The target is a glycosyltransferase from Clostridium.

Target sequence: MNNIVFLHSSSELYGSDRSLLNLVKNLDKDKFNITVILPEDGPLVDKINRFDNVEVIINELAVLRRKNLSLSGMSQYFIMLIKSIKFINNLIKEKNIDIVYTNT

Starting binder, a 66-residue minibinder: DPDDAEAAAEFARIINTYFAKKGLRAIQNPPDYDGDPDDPDYFAQVLEYKPDGTAQPVKDPLKLKN

Backbone model:
């Protein structure tokens, strides 16, 4: 059994949102335990929740944005990066994750 | 927003390198792929990161078709 987490940057139904949906649909549920981390609620969450073999976790730390890239924004970026790594590390331990898949 | 896309790509590179160093498989969809997202072969080739931060194309690493 392979434990995989997907990190994805939006919860819409465009480009890479649809590719993630197709990936989750086509993964062998007998071989994979699937977790999907999305930054916010949206129509992609509703679509993925239709699969009973997939856990969706909504956490803004799945995606970092450059909105505040001044000098103080750079410090906030590093703080958020550390928080995101810590969040993902805790999830890796809790769910015995083998594979991190970043979908952008 | 091009600044958000650049930040997301930078985040992905850092995260994938970090977890590759920890011994996990760190995989990413190709950042420049402009093909049909509904194409069943969309995931036939993706990027896998090494601990040194380089990424290599790999074919069907999750064996979706088998």
């Amino acid at each position: 059994m392979n434990n995989i987490v997907f990190l994805h940057s939006s919860s819409e139904l465009y480009g890479s949102d649809r590719s993630l949906l197709n990936l989750v649909k086509n993964l062998d549920k007998d071989k994979f335990n699937i977790t999907v981390i999305l930054p916010e609620d949206g129509p992609l969450v509703d679509k993925i929740n239709r699969f009973d073999n997939v856990e969706v976790i909504i956490n803004e730390l799945a995606v970092l944005r450059r909105k505040n890239l001044s000098l103080s924004g750079m410090s906030q970026y590093f703080i958020m990066l550390i928080k995101s790594i810590k969040f993902i590390n805790n999830l890796i331990k809790e769910k015995n994750i083998d594979i991190v898949y970043t979908n952008t | 927003d091009p600044d958000d896309a650049e930040a997301a790509a930078e985040f992905a590179r850092i995260i994938n390198t970090y977890f590759a160093k920890k011994g996990l498989r760190a995989i990413q969809n190709p950042p420049d792929y402009d093909g049909d997202p509904d194409d069943p072969d969309y995931f036939a080739q993706v990027l896998e990161y090494k601990p040194d931060g380089t990424a290599q194309p790999v074919k069907d690493p999750l064996k979706l078709k088998n």

All structures and effects described here come from computation, not from experiment.

## Design 1

D4G/F19M/L24I/N29S renders the binder no more or less sticky toward the target in the prediction. On the binder's first helix, G4 gives up packing against target R65, and M19 keeps target I88 and V100 but loses I92. Binder I24 stays in that hydrophobic patch, while S29 preserves the hydrogen bonds to target T102 and T104 with less packing. The starting binder remains the current lead.

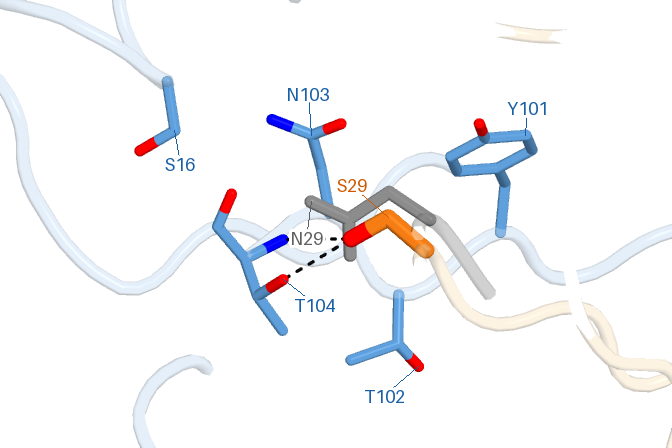
N29S beside target Y101, T102, N103 and T104, with the old side chain gray, the new one orange and target residues blue. These views use one predicted model apiece and draw its polar contacts as dashes; the text follows the consensus of the predictions, so the two can differ.

## Design 2

D3Y/E6R/A7E/F11L leaves predicted binding as it is, and the current lead stands. Binder positions 3 and 6 have little contact before or after, and E7 only grazes target R65 and R66, where alanine packed. The smaller L11 withdraws from target A62, L64, L81 and S84. The contacts do not explain why this costs so little.

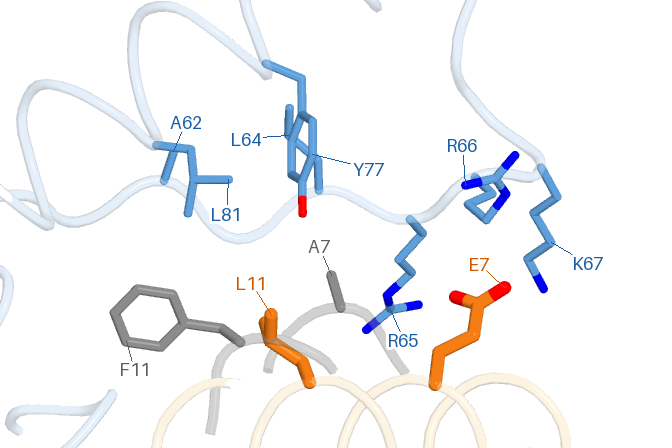
F11L and A7E with target A62, L64, R65, R66, Y77 and L81.

## Design 3

A7D/R25T has no appreciable effect on computed binding and is not retained. Binder D7 forms a salt bridge with target R66 but no longer packs against R65. On the binder's first strand, T25 keeps arginine's backbone hydrogen bonds to target D98 and V100 and its packing on I99. Strand pairing is a main-chain interaction, which probably explains why a shorter side chain serves.

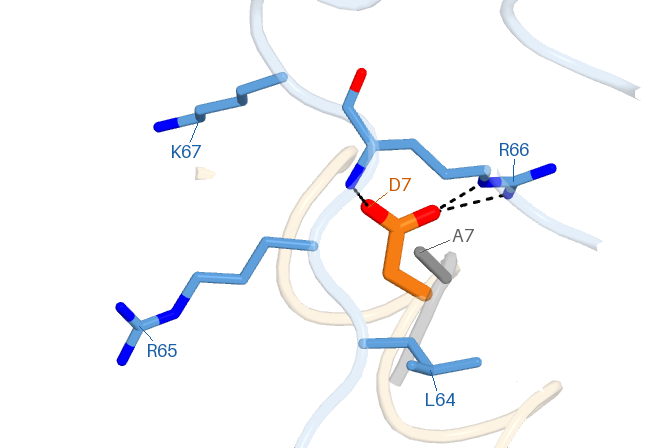
A7D near target L64, R65, R66 and K67.

## Design 4

The binder bearing A26S/F43V/L64A is predicted to perform like the current lead, which stays. Binder position 26 hardly meets the target either way. V43, on the second helix, loses the ring's contacts with target S19, L23 and Y101, and binder A64 loses target L23 and L27. New hydrogen bonds, from binder N29 to target N103 and binder D60 to target Y101, may compensate.

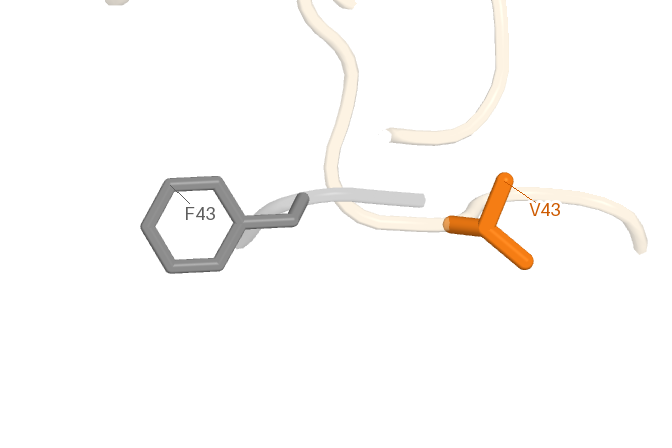
F43V, with the old binder laid onto the new pose and no target residue close enough to draw.

## Design 5

P2D/L24I appears binding-neutral in the model and is set aside. Binder position 2 makes no lasting contact as either residue. In the loop before the first strand, I24 still packs against target I92, exchanging I97 and D98 for I99 and V100. Together with design 1, this suggests that the patch accepts either aliphatic isomer.

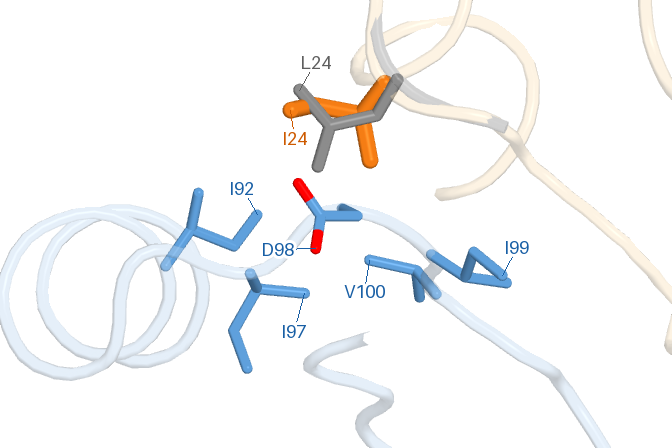
L24I among target I92, I97, D98, I99 and V100.

## Design 6

The D4E/F19K/R25I/Y42S variant, set against the current lead, is predicted to be a much weaker binder and is dropped. No reliable pose emerges, so only the old contacts offer clues. Binder D4 packed on target R65, R25 paired with the target strand, and Y42 rested on target S19. Binder F19 lay among target I88, I92 and V100, where methionine was tolerated but a lysine charge would be costly to bury. That is a plausible cause, though not an isolated one.

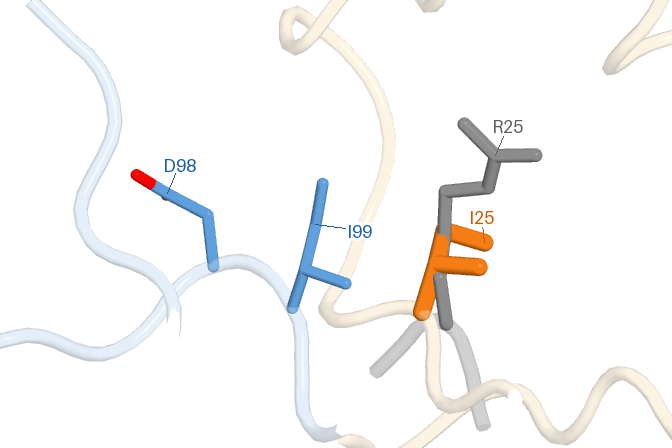
R25I beside target D98 and I99.

## Design 7

F43W/K63P makes the binder far stickier toward the target in the prediction, and it becomes the current lead. W43 lays a larger ring against target L23 and Y101, releasing S19. Binder K63 had no stable contact, whereas P63 packs against target K31 and F32 and forms a backbone hydrogen bond with D28. Proline restricts backbone motion and may hold this loop in a suitable shape, but the gain belongs to the two replacements jointly.

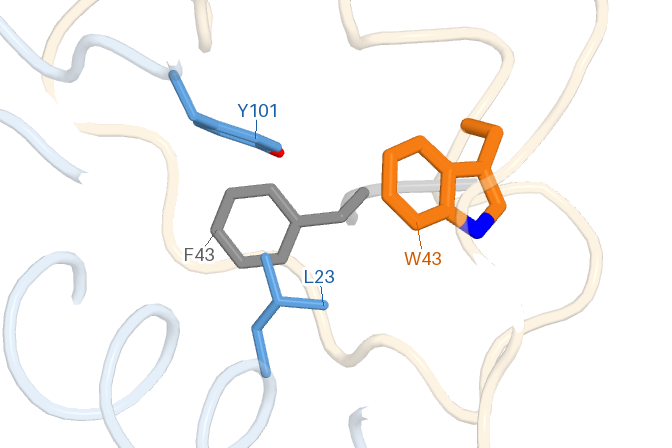
F43W with target L23 and Y101, the old binder laid onto the new pose.

## Design 8

D3E/N16A/D32G/D38T strengthens predicted binding, and all four replacements pass into the current lead. The longer E3 reaches target R66 to form a salt bridge. Binder G32 gains a backbone hydrogen bond to target T104, perhaps because glycine permits a closer approach of the loop. Binder A16 gives up only a marginal contact with target T102, and position 38 still just brushes target N26.

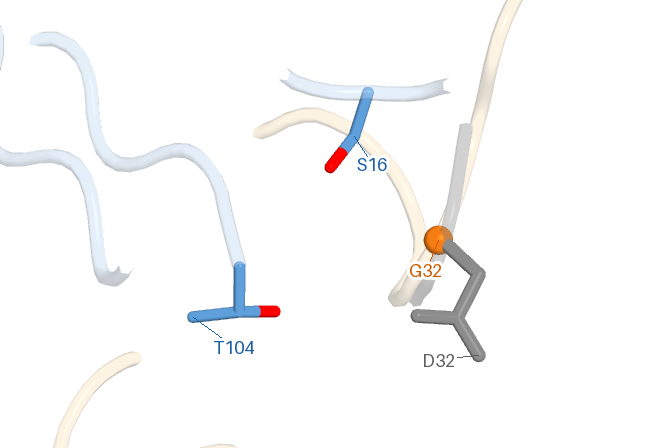
D32G near target S16 and T104.

## Design 9

E3D/Y18F/R25E/Y42L greatly weakens computed binding and is discarded. The complex cannot be placed with confidence. In the current lead, binder E3 pairs with target R66, Y18 packs on target I85, and Y42 donates or accepts a hydrogen bond at target Y101, which leucine's side chain cannot do. E25 would also put an acid near target D98. Positions 25 and 42 changed together in design 6 as well, so their effects cannot be separated.

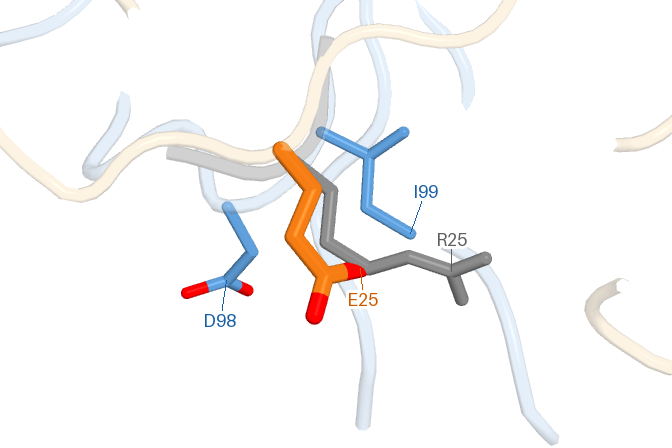
R25E beside target D98 and I99.

## Design 10

The binder bearing F11L/L24F/N29S/K65P is predicted to fall far short of the current lead, which is kept. L11 holds only target L64 and L81, S29 loses target Y101, and F24 meets the same residues as leucine. Binder P65, lacking an amide hydrogen, no longer makes lysine's hydrogen bonds to the backbone of target K25 and N26. The bond from binder P63 to target D28 also disappears. Since F11L and N29S were tolerated earlier, suspicion falls more on the other two replacements.

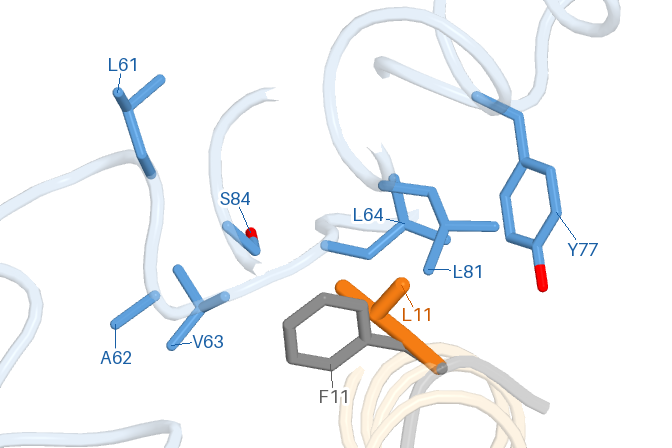
F11L with target A62, V63, L64, Y77, L81 and S84.

## Design 11

E3F/E10K/F11L/I15K seems neutral for predicted binding and is not carried forward. Binder F3 trades the salt bridge for packing on target Y77, while K10 makes no lasting contact. L11 again covers less of the target than phenylalanine. Binder K15 may make up the difference: its carbon chain lies along target L81, I85 and I88, and it hydrogen-bonds to target S84 and the backbone of A62.

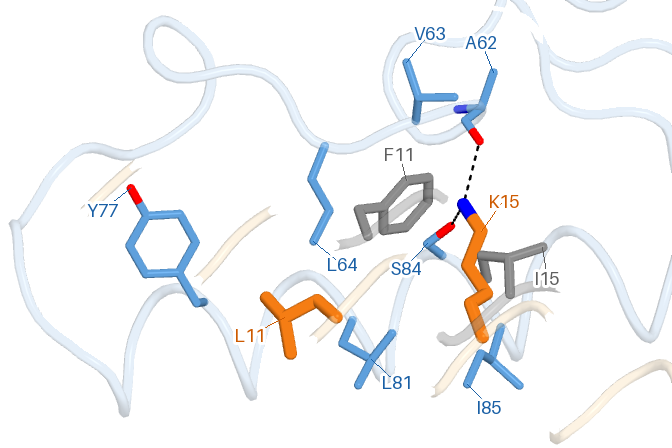
F11L and I15K with target A62, L64, Y77, L81, S84 and I85.

## Design 12

The E3Y/A12L/P63R variant is, by computation, about equivalent to the current lead, which stays. Binder Y3 exchanges the salt bridge for a hydrogen bond to target S9, and L12 extends its packing from target T102 to N103 and T104. R63 loses target F32 and brings a like charge near K31, but keeps the backbone bond to D28. Proline is therefore apparently not essential here.

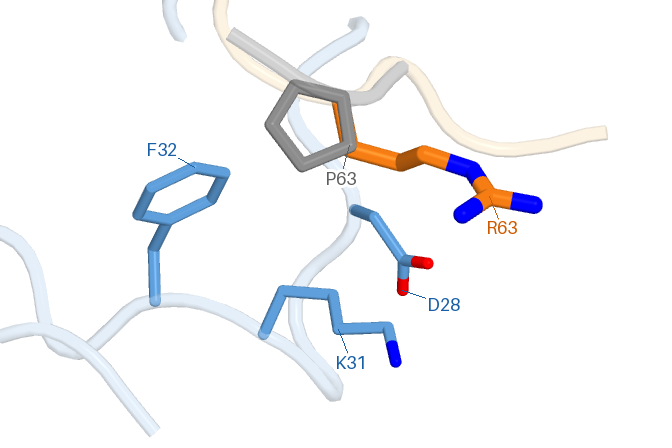
P63R near target D28, K31 and F32.

## Design 13

E3D/F11V/I27W/P63H leaves the binder much less sticky toward the target in the model, and it is rejected. D3 loses the salt bridge, V11 leaves phenylalanine's pocket and packs only on target Y77, and H63 loses steady contact, including the bond to target D28. Binder W27 preserves the strand pairing and adds target I4. The losses on either side of the strand probably outweigh that addition.

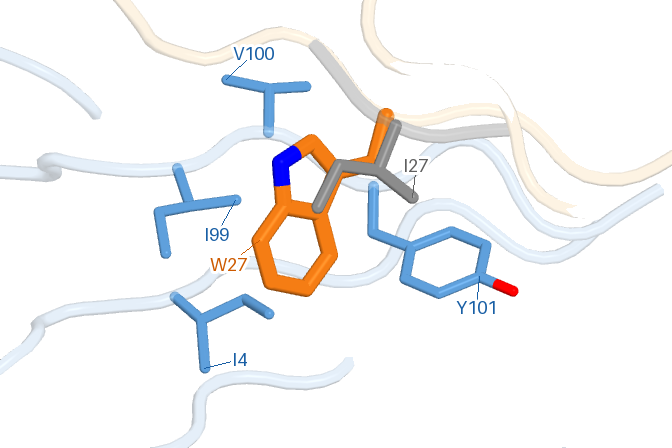
I27W with target I4, I99, V100 and Y101.

## Design 14

L24F/P37V/P63F sharply weakens predicted binding, so the current lead is unchanged. Binder F24 keeps only target I92, while V37 adds target N26 to proline's contacts with N22 and L23. F63 packs on target I4, L27, F32, I99 and Y101 but forfeits the backbone bond to D28. That bond is also missing in designs 10 and 13, suggesting that loop placement matters more than added hydrophobic contact.

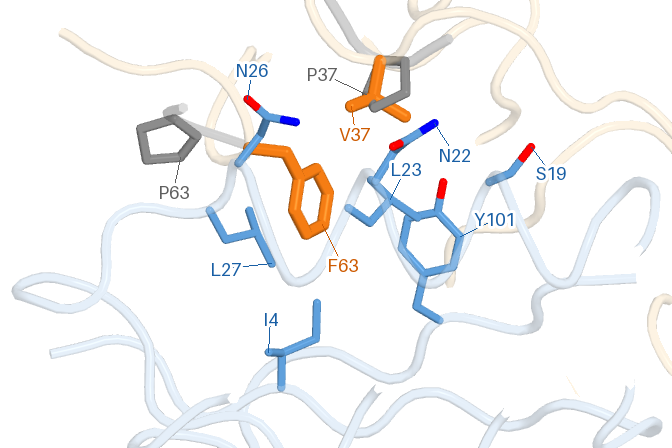
P63F and P37V with target I4, N22, L23, N26, L27 and Y101.

## Design 15

E3D/D34G/V46D/K65L weakens computed binding and is not kept. The shorter D3 again fails to pair with target R66, and G34 loses aspartate's packing on target G15. Binder L65 keeps the backbone bond to target N26 and packs on D28, but loses the bond to K25. A new hydrogen bond from binder D46 to target Y101 apparently cannot offset these scattered losses.

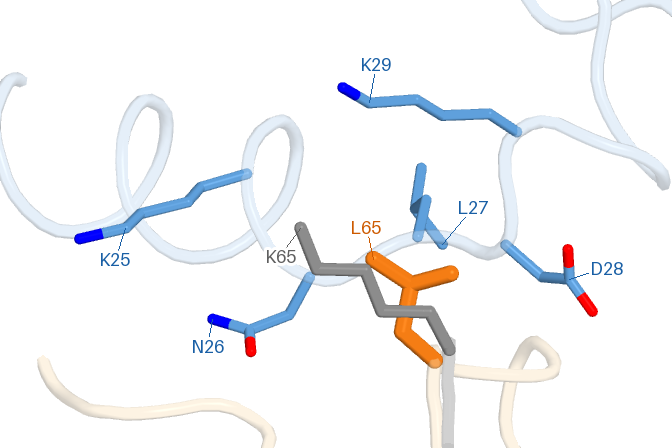
K65L near target K25, N26, L27, D28 and K29.

## Design 16

The binder bearing A5R/T17E/K50L is predicted to outperform the current lead and takes its place. None of these positions, two on the first helix and one on the second strand, makes steady contact with the target before or after. Elsewhere, binder D4 and A7 now pack against target R65, and binder A8 gains a backbone hydrogen bond with target L64. The effect is presumably indirect, perhaps through better seating of the helix.

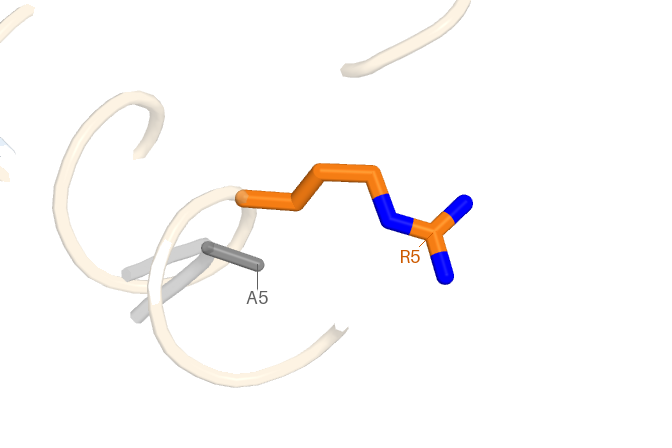
A5R, with no target residue close enough to draw.

## What the target asks of a binder

The best design combines F43W/K63P, D3E/N16A/D32G/D38T and A5R/T17E/K50L, and is predicted to bind far better than the starting binder.

Final sequence: DPEDREAAAEFARIIAEYFAKKGLRAIQNPPGYDGDPTDPDYWAQVLEYLPDGTAQPVKDPLPLKN

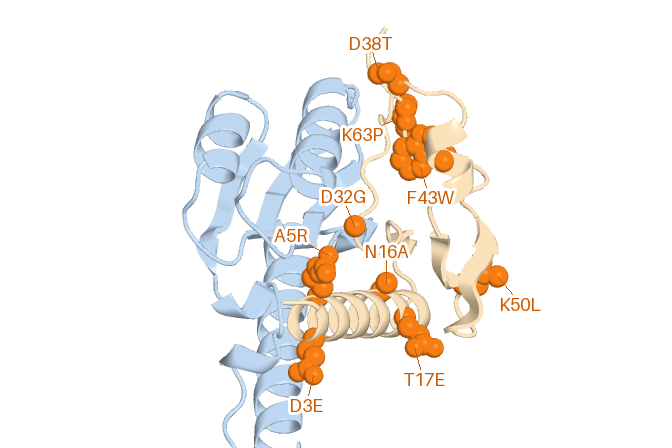
The whole final complex, with the target pale blue, the binder pale orange and side chains that differ from the start as orange spheres.

The predictions favor a binder strand whose positions 25, 27 and 29 pair through the backbone with target D98, V100 and T102, followed by glycine at 32 reaching target T104. Alongside it, they favor hydrophobic residues: phenylalanine at 11 against target A62, L64 and L81, though leucine can pass; phenylalanine or methionine at 19 against target I88 and V100; and leucine or isoleucine at 24 against target I92. Glutamate at 3 suits target R66, although aromatic alternatives are tolerated.

On the other flank, they favor tyrosine at 42 and tryptophan at 43 against target Y101. The terminal loop fares best with its backbone bonded to target K25, N26 and D28, as it is with proline or arginine at 63 and lysine at 65.

The predictions argue against lysine at 19, valine at 11, phenylalanine at 24, a return to aspartate at 3, changing 25 and 42 together, and replacements that undo the terminal loop's backbone bonds. Each of these appears only alongside other changes, so the individual warnings remain inferences.